# Side-chain replacements in a minibinder against a Caldivirga DUF104 protein

The binder covers a mixed surface of helix, strand and loop on a DUF104 domain-containing protein from Caldivirga. Aromatic and aliphatic side chains lie there among charged ones, many of them acidic. The binder itself is a helical protein of 85 residues. All structures and effects on binding described here are computed, not measured.

Target sequence: MLVVSVSYDKLRRVASSHPAYRLIEEGDRVEVLFYPPTEDSASSTSDFERDYSETVVRIIGVRRGDVVEFTEAFVERGNERRRLSLDELELWVNEIEWLA

Starting binder sequence: MSEEEKKKKAIELFEKAKELFKKEGSVKEILSLIKEAAKYVSDEPLKKHAQKQVEMMEGGDPKSPTVKLMIYFTIRRNLNYLYNN

This is the structural model for those sequences.
């Protein structure tokens, strides 16, 4: 089974430099929260906005020294949540790796 | 092909993918447009990231919220880059 993981330092950098990302830590438990932007007014794509105002992507893992190993992830909207497949989690990890 | 011509081609293809995405068009067609557009992106890290994302999404569920979000970010990121560089 492939382990989906990312450097802890990269996660800290993403959370500190990208307002849409938040890092929640409790002991070794780590949650990465992504709040899709709803007010993105980048001049070249301003007509491309989607309404994600109630959507949160939650990625849950455990910190093991210098890395965080992600165990599950969800897309949450209001009171609904949908578990992400491993493939979808890998897409999010690849995005986080890019942002770092 | 000149760097200016590559940039124009990339913009053309990403804009076409954007319009199709806004109309909720075929995810397969949108990914095909992004894949072709990425060939004309001159920044190698950005190009490789777009290509990797497309490959991963081509095997995924086109109705997945994650796939839709990643398409959105890929198009947005590349157009922002192309218009500012």
């Amino acid at each position: 089974m492939l382990v989906v993981s990312v450097s802890y330092d990269k996660l800290r950098r993403v959370a500190s430099s990208h307002p849409a990302y938040r890092l929640i830590e409790e002991g070794d438990r780590v949650e990465v929260l992504f709040y899709p932007p709803t007010e993105d007014s980048a001049s070249s794509t301003s007509d491309f906005e989607r309404d994600y105002s109630e959507t949160v992507v939650r990625i849950i893992g455990v910190r093991r020294g210098d890395v965080v190993e992600f165990t599950e992830a969800f897309v949450e909207r209001g009171n609904e949540r949908r578990r992400l497949s491993l493939d979808e989690l890998e897409l999010w990890v690849n995005e986080i790796e890019w942002l770092a | 092909m000149s760097e200016e011509e590559k940039k124009k081609k990339a913009i053309e293809l990403f804009e076409k993918a954007k319009e199709l995405f806004k109309k909720e068009g075929s995810v397969k067609e949108i990914l095909s447009l992004i894949k072709e557009a990425a060939k004309y992106v001159s920044d190698e890290p950005l190009k490789k990231h777009a290509q990797k994302q497309v490959e991963m999404m081509e095997g995924g569920d086109p109705k997945s919220p994650t796939v839709k979000l990643m398409i959105y970010f890929t198009i947005r990121r590349n157009l922002n880059y192309l218009y500012n560089n």

Each mutant is made from, and compared with, the best design so far, called the parent. Replacements always refer to the binder.

## 1. F21E/T66I

The double mutant F21E/T66I ranks higher than the starting design and becomes the parent. In helix 4, T66 hydrogen-bonds to target E88 and lies against E88, L91 and W92. Isoleucine gives up the bond but keeps these neighbors and adds target V57, V75 and L84. In helix 1, F21E removes contacts with target F48 and R50. Better filling of a nonpolar pocket may outweigh that loss, although this mutant does not separate the replacements.

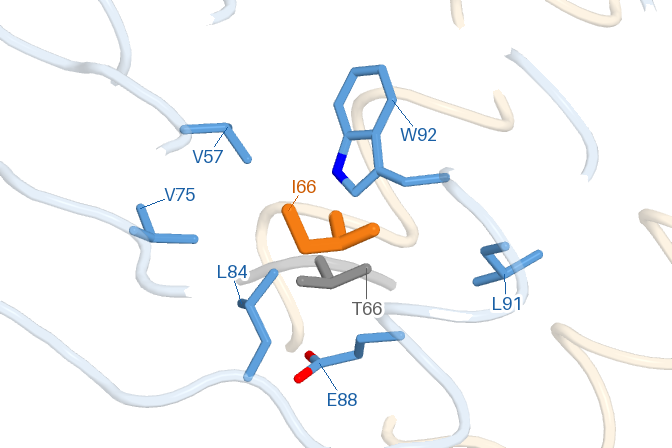
T66I, with the old side chain in gray, the new one in orange, and target V57, V75, L84, E88, L91 and W92 in blue. In every panel, a dashed line is a polar contact in that particular model; the description keeps to bonds found in a majority of the models.

## 2. Y72K/R77Y

Predicted affinity falls sharply with Y72K/R77Y. In the parent's helix 4, Y72 rests on target P37 and F48, while R77 forms a salt bridge with target E95 and lies against W98. The mutant cannot be placed reliably on the target, so its contacts are unknown, and either replacement could be responsible.

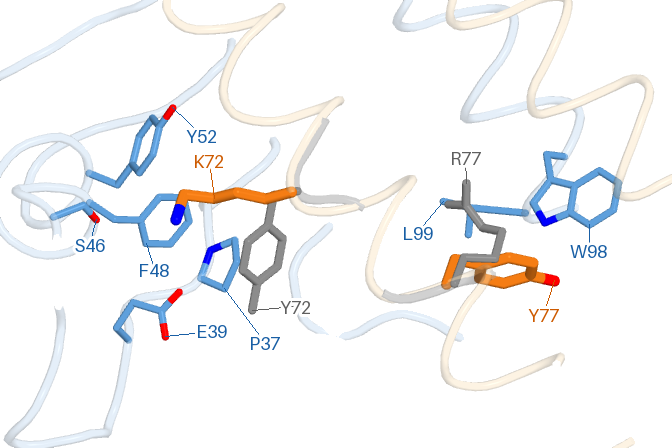
Y72K/R77Y overlaid on the parent's pose, near target P37, F48, Y52 and W98.

## 3. R77Y

R77Y alone is also far inferior by the score, and again yields no dependable binding geometry. This replacement is therefore enough for a large loss without Y72K. Tyrosine could in principle pack against target W98, but its rigid, neutral ring is probably a poor substitute for a flexible polar chain that also reaches target E95.

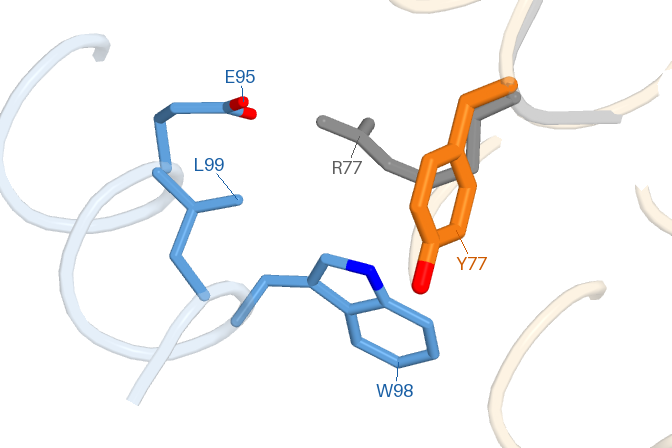
R77Y overlaid on the parent's pose, beside target E95, W98 and L99.

## 4. E24R/L46V

The E24R/L46V mutant is predicted to bind worse. Binder loop residue E24 sits near the like-charged target D51; arginine removes that pairing but only grazes target F48. In helix 3, valine touches target W98 as leucine does. Elsewhere, binder I66 loses its packing on target L91 and W92. The binder may sit less snugly, but neither replacement can be singled out.

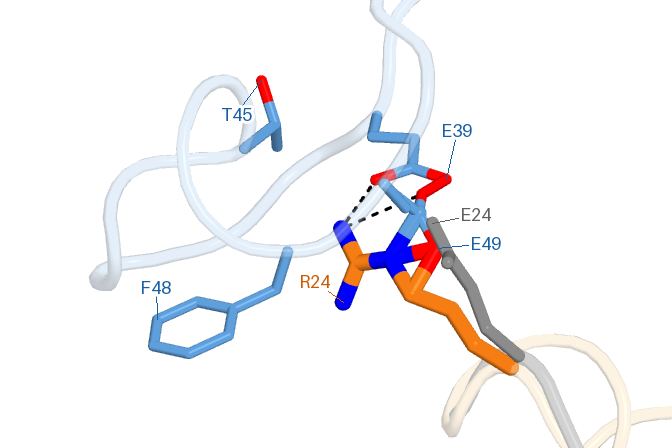
E24R, with the parent overlaid on the mutant's pose, near target E39, T45, F48 and E49.

## 5. R77N

R77N is predicted to be severely damaging. The modelled complex is too uncertain for new contacts to be assigned. Asparagine is polar, but it is uncharged and much shorter than arginine, so it probably cannot span the distance to target E95 while covering W98.

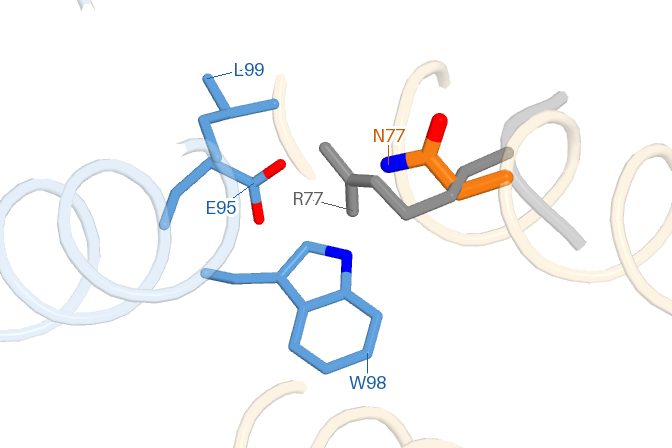
R77N with target E95, W98 and L99.

## 6. G60M

Predicted affinity rises with G60M, and the replacement is carried forward. Glycine at this binder loop position makes no persistent contact, whereas methionine lies against target D87, E88 and L91. Its flexible, nonpolar chain likely buries more of the leucine and the carbon portions of the two acidic residues, without displacing other contacts.

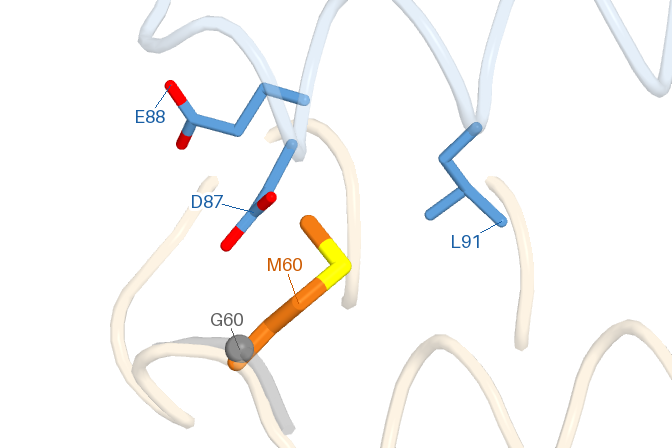
G60M with target D87, E88 and L91.

## 7. Y72I

Y72I leaves the ranking essentially unchanged and is not retained. In the current parent, this helix 4 tyrosine only brushes target P37, and isoleucine finds no lasting partner. The aromatic ring thus appears to contribute little in this background.

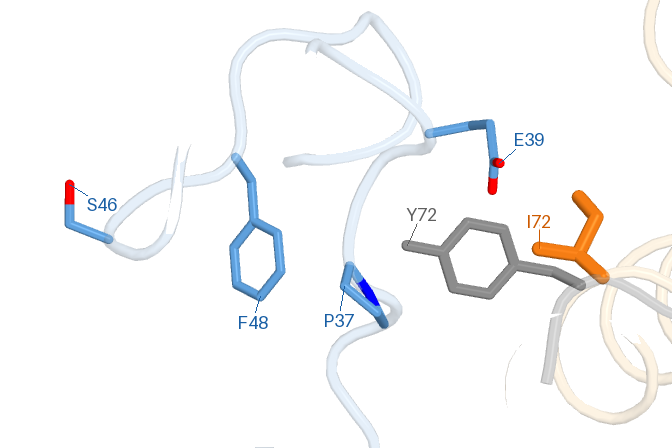
Y72I near target P37, E39, S46 and F48.

## 8. H49Y

The H49Y mutant ranks lower than the parent. From helix 3, histidine contacts target N94 and W98 and hydrogen-bonds to E95. Tyrosine preserves the interactions with E95 and W98 but loses N94, and binder Q53 loses its own hydrogen bond to target E95. The larger ring may disturb a closely fitted polar network.

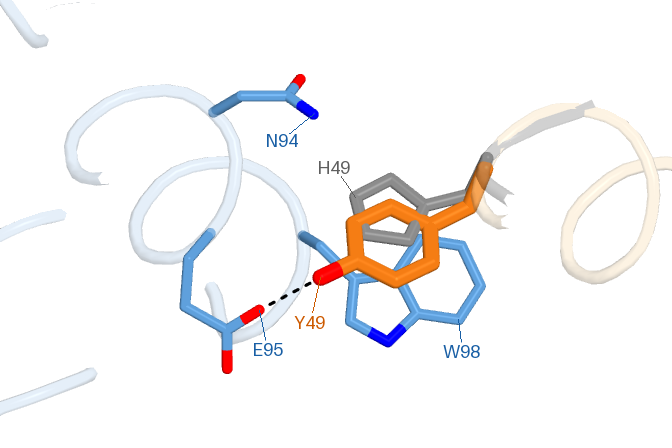
H49Y beside target N94, E95 and W98.

## 9. Y72R/F73P

Y72R/F73P is predicted to bind far worse. Position 72 trades a glancing contact with target P37 for packing on E39. Proline loses the contacts that F73 makes with target F34 and P37, and binder L69 parts from target W92. Because proline lacks a backbone amide hydrogen, distortion of helix 4 is a plausible cause, though a contribution from Y72R cannot be excluded.

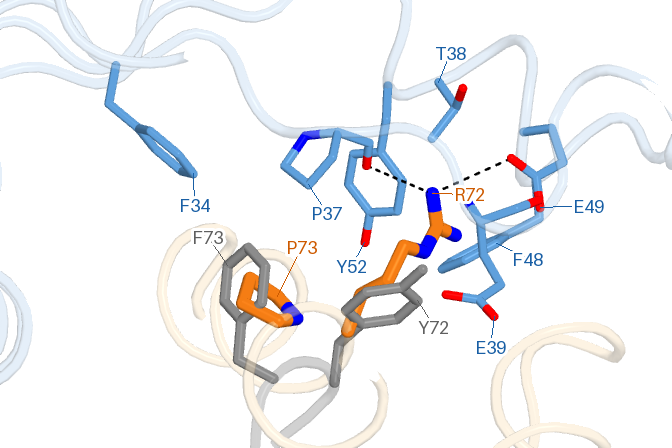
Y72R/F73P near target F34, P37, E39 and Y52.

## 10. P65E

P65E is superior by the score and joins the parent. At the start of helix 4, proline makes only marginal contact with target V75, R82 and E88. Glutamate forms a salt bridge with target R82. This pairing apparently outweighs both the nearby negative charge of target E88 and the lost contact between binder I66 and target V75.

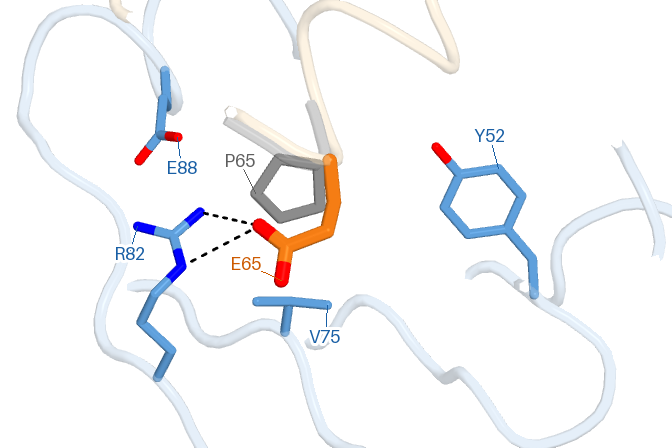
P65E with target Y52, V75, R82 and E88.

## 11. E21F

The reversion E21F is predicted to be tolerated, with no clear gain, so E21 stays. Glutamate only skims target F48, while phenylalanine packs against F48 and R50 and restores a backbone hydrogen bond to R50. Binder K18, K22 and I75 also meet target F48, but contacts from binder Q53 to target N94 and from binder I66 to target L91 disappear. The neutral result suggests that T66I supplies the gain in the first mutant, although the background now differs.

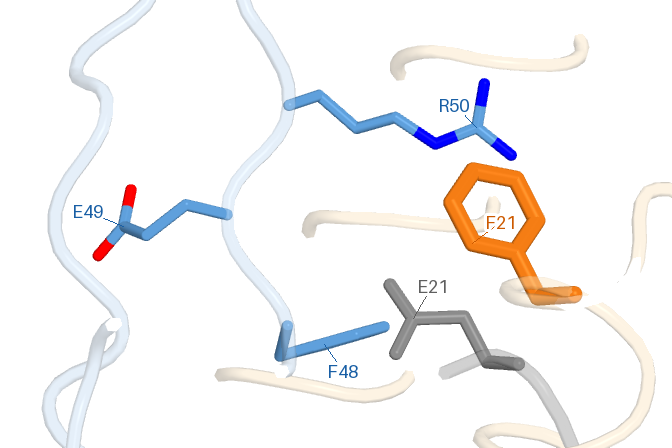
E21F beside target F48, E49 and R50.

## 12. M56R

With M56R, predicted affinity falls. The helix 3 methionine lies across target E90, L91 and N94. Arginine keeps the last two but loses E90, forming no salt bridge despite its complementary charge. Binder Q53 also exchanges hydrogen bonds to target N94 and E95 for one to the backbone of L91. An uncharged side chain seems better suited beside this target leucine.

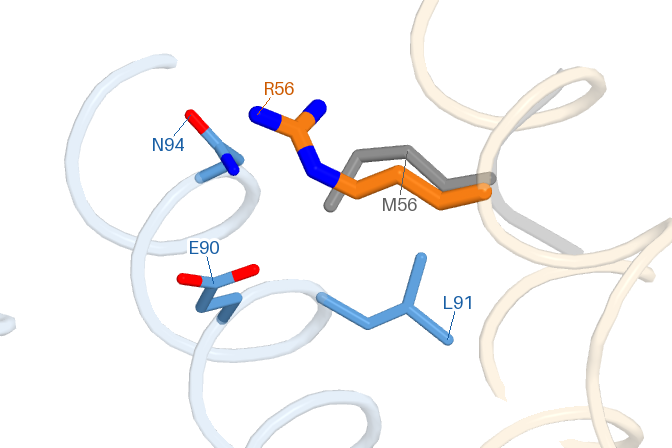
M56R with target E90, L91 and N94.

## 13. F73V

The F73V mutant is predicted to bind better and becomes the parent. In helix 4, valine keeps phenylalanine's contact with target F34 but no longer reaches P37. Salt bridges appear elsewhere, from binder K18 to target E39 and from binder E21 and E24 to target R50, while binder Q53 loses its bond to target N94. The smaller side chain may let helix 1 and the adjoining loop settle differently against the target's loops, which would make the benefit indirect.

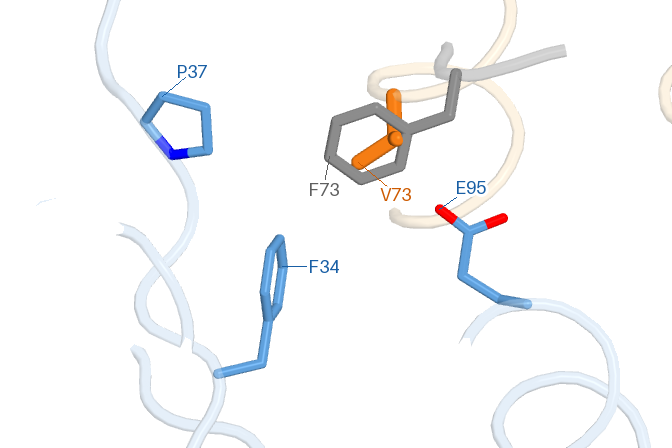
F73V near target F34, P37 and E95.

## 14. K22Y

K22Y ranks about level with the parent and is not kept. The helix 1 lysine forms a salt bridge with target E49. Tyrosine instead lies against target R50 and hydrogen-bonds to it, while binder E24 loses its salt bridge to that arginine. The gains and losses appear to cancel.

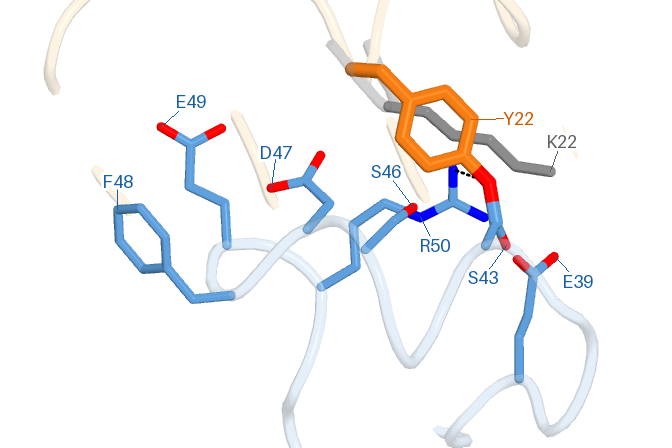
K22Y near target E39, F48, E49 and R50.

## 15. P45V/K52L

The helix 3 pair P45V/K52L is inferior by the score. Valine packs against target W98 in place of the backbone hydrogen bond made by P45, and position 52 stays at the fringe of target N94, with leucine also grazing W98. Binder L46 and R77 lose their packing on target W98, as does binder H49 on target N94. Poorer enclosure of the tryptophan may explain the decline, but the two replacements are not tested separately.

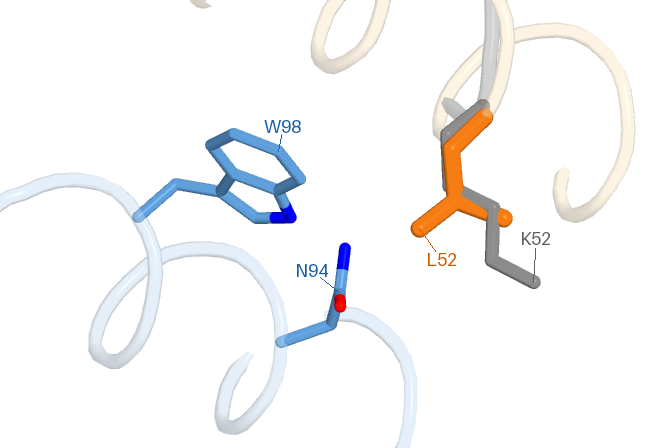
K52L beside target N94 and W98.

## 16. K22F/R77Q

Predicted affinity holds roughly steady with K22F/R77Q, and the parent is unchanged. Phenylalanine replaces the lysine's salt bridge to target E49 with packing along F48, E49 and R50. Glutamine turns the salt bridge with target E95 into a hydrogen bond and still covers W98. Set against R77Y and R77N, this suggests that a long, flexible polar chain matters more than charge itself. The parent differs from theirs, however, and K22F could be masking a cost.

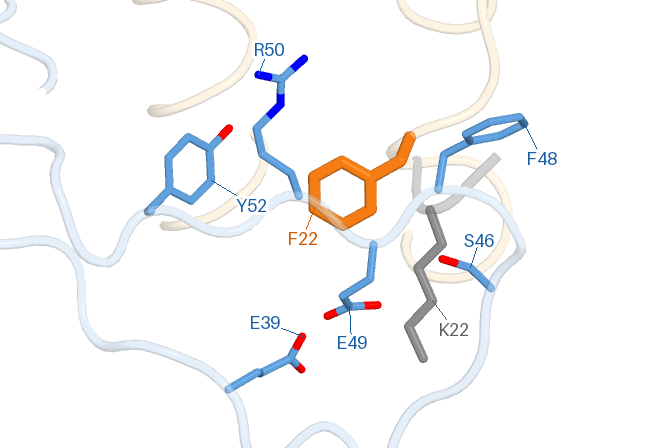
K22F near target F48, E49, R50 and Y52.

## 17. I66N

I66N is predicted to be damaging. Like isoleucine, asparagine contacts target V75, L84 and E88, but it hydrogen-bonds to W92 instead of packing against it. The new bond probably fails to repay the cost of removing water from an amide in a largely nonpolar pocket. This agrees with the apparent advantage of isoleucine over threonine.

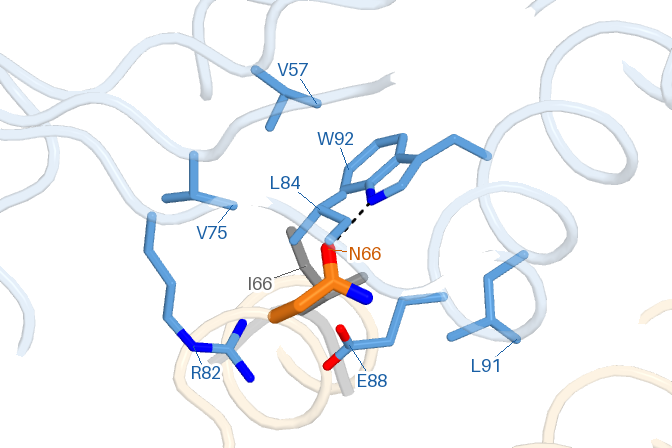
I66N among target V57, V75, L84, E88, L91 and W92.

## The best design

The best design carries F21E/G60M/P65E/T66I/F73V. It ranks far higher than the starting binder, and its interface is predicted with confidence.

Final binder sequence: MSEEEKKKKAIELFEKAKELEKKEGSVKEILSLIKEAAKYVSDEPLKKHAQKQVEMMEGMDPKSEIVKLMIYVTIRRNLNYLYNN

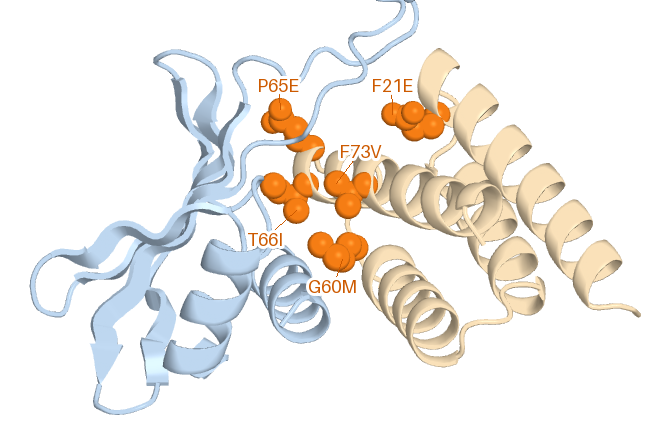
The final complex, with the target in pale blue, the binder in pale orange, and side chains that differ from the start as orange spheres.

## What the target wants from a binder

The predictions favor nonpolar coverage of the target helix around L91 and W92. Binder I66 fills the pocket beside target V75 and L84, while binder M56, M57, M60 and M70 surround target L91. On target F34, binder position 73 does better with a compact valine than with phenylalanine.

They also favor a precise fit around target E95 and W98. Binder H49, Q53 and R77 bond to the glutamate, and binder P45, L46, H49 and R77 meet the tryptophan. Position 77 appears to need a long polar side chain, either arginine or possibly glutamine. An acidic residue suits binder position 65, where it pairs with target R82 or, in the final model, the target's own R77. Binder positions 21, 22 and 72 are more permissive, and added aromatic packing around target F48 and R50 brings no clear predicted gain.

The predictions argue against tyrosine or asparagine at binder position 77, a polar residue at 66, arginine at 56, tyrosine at 49 and, probably, proline in the middle of helix 4.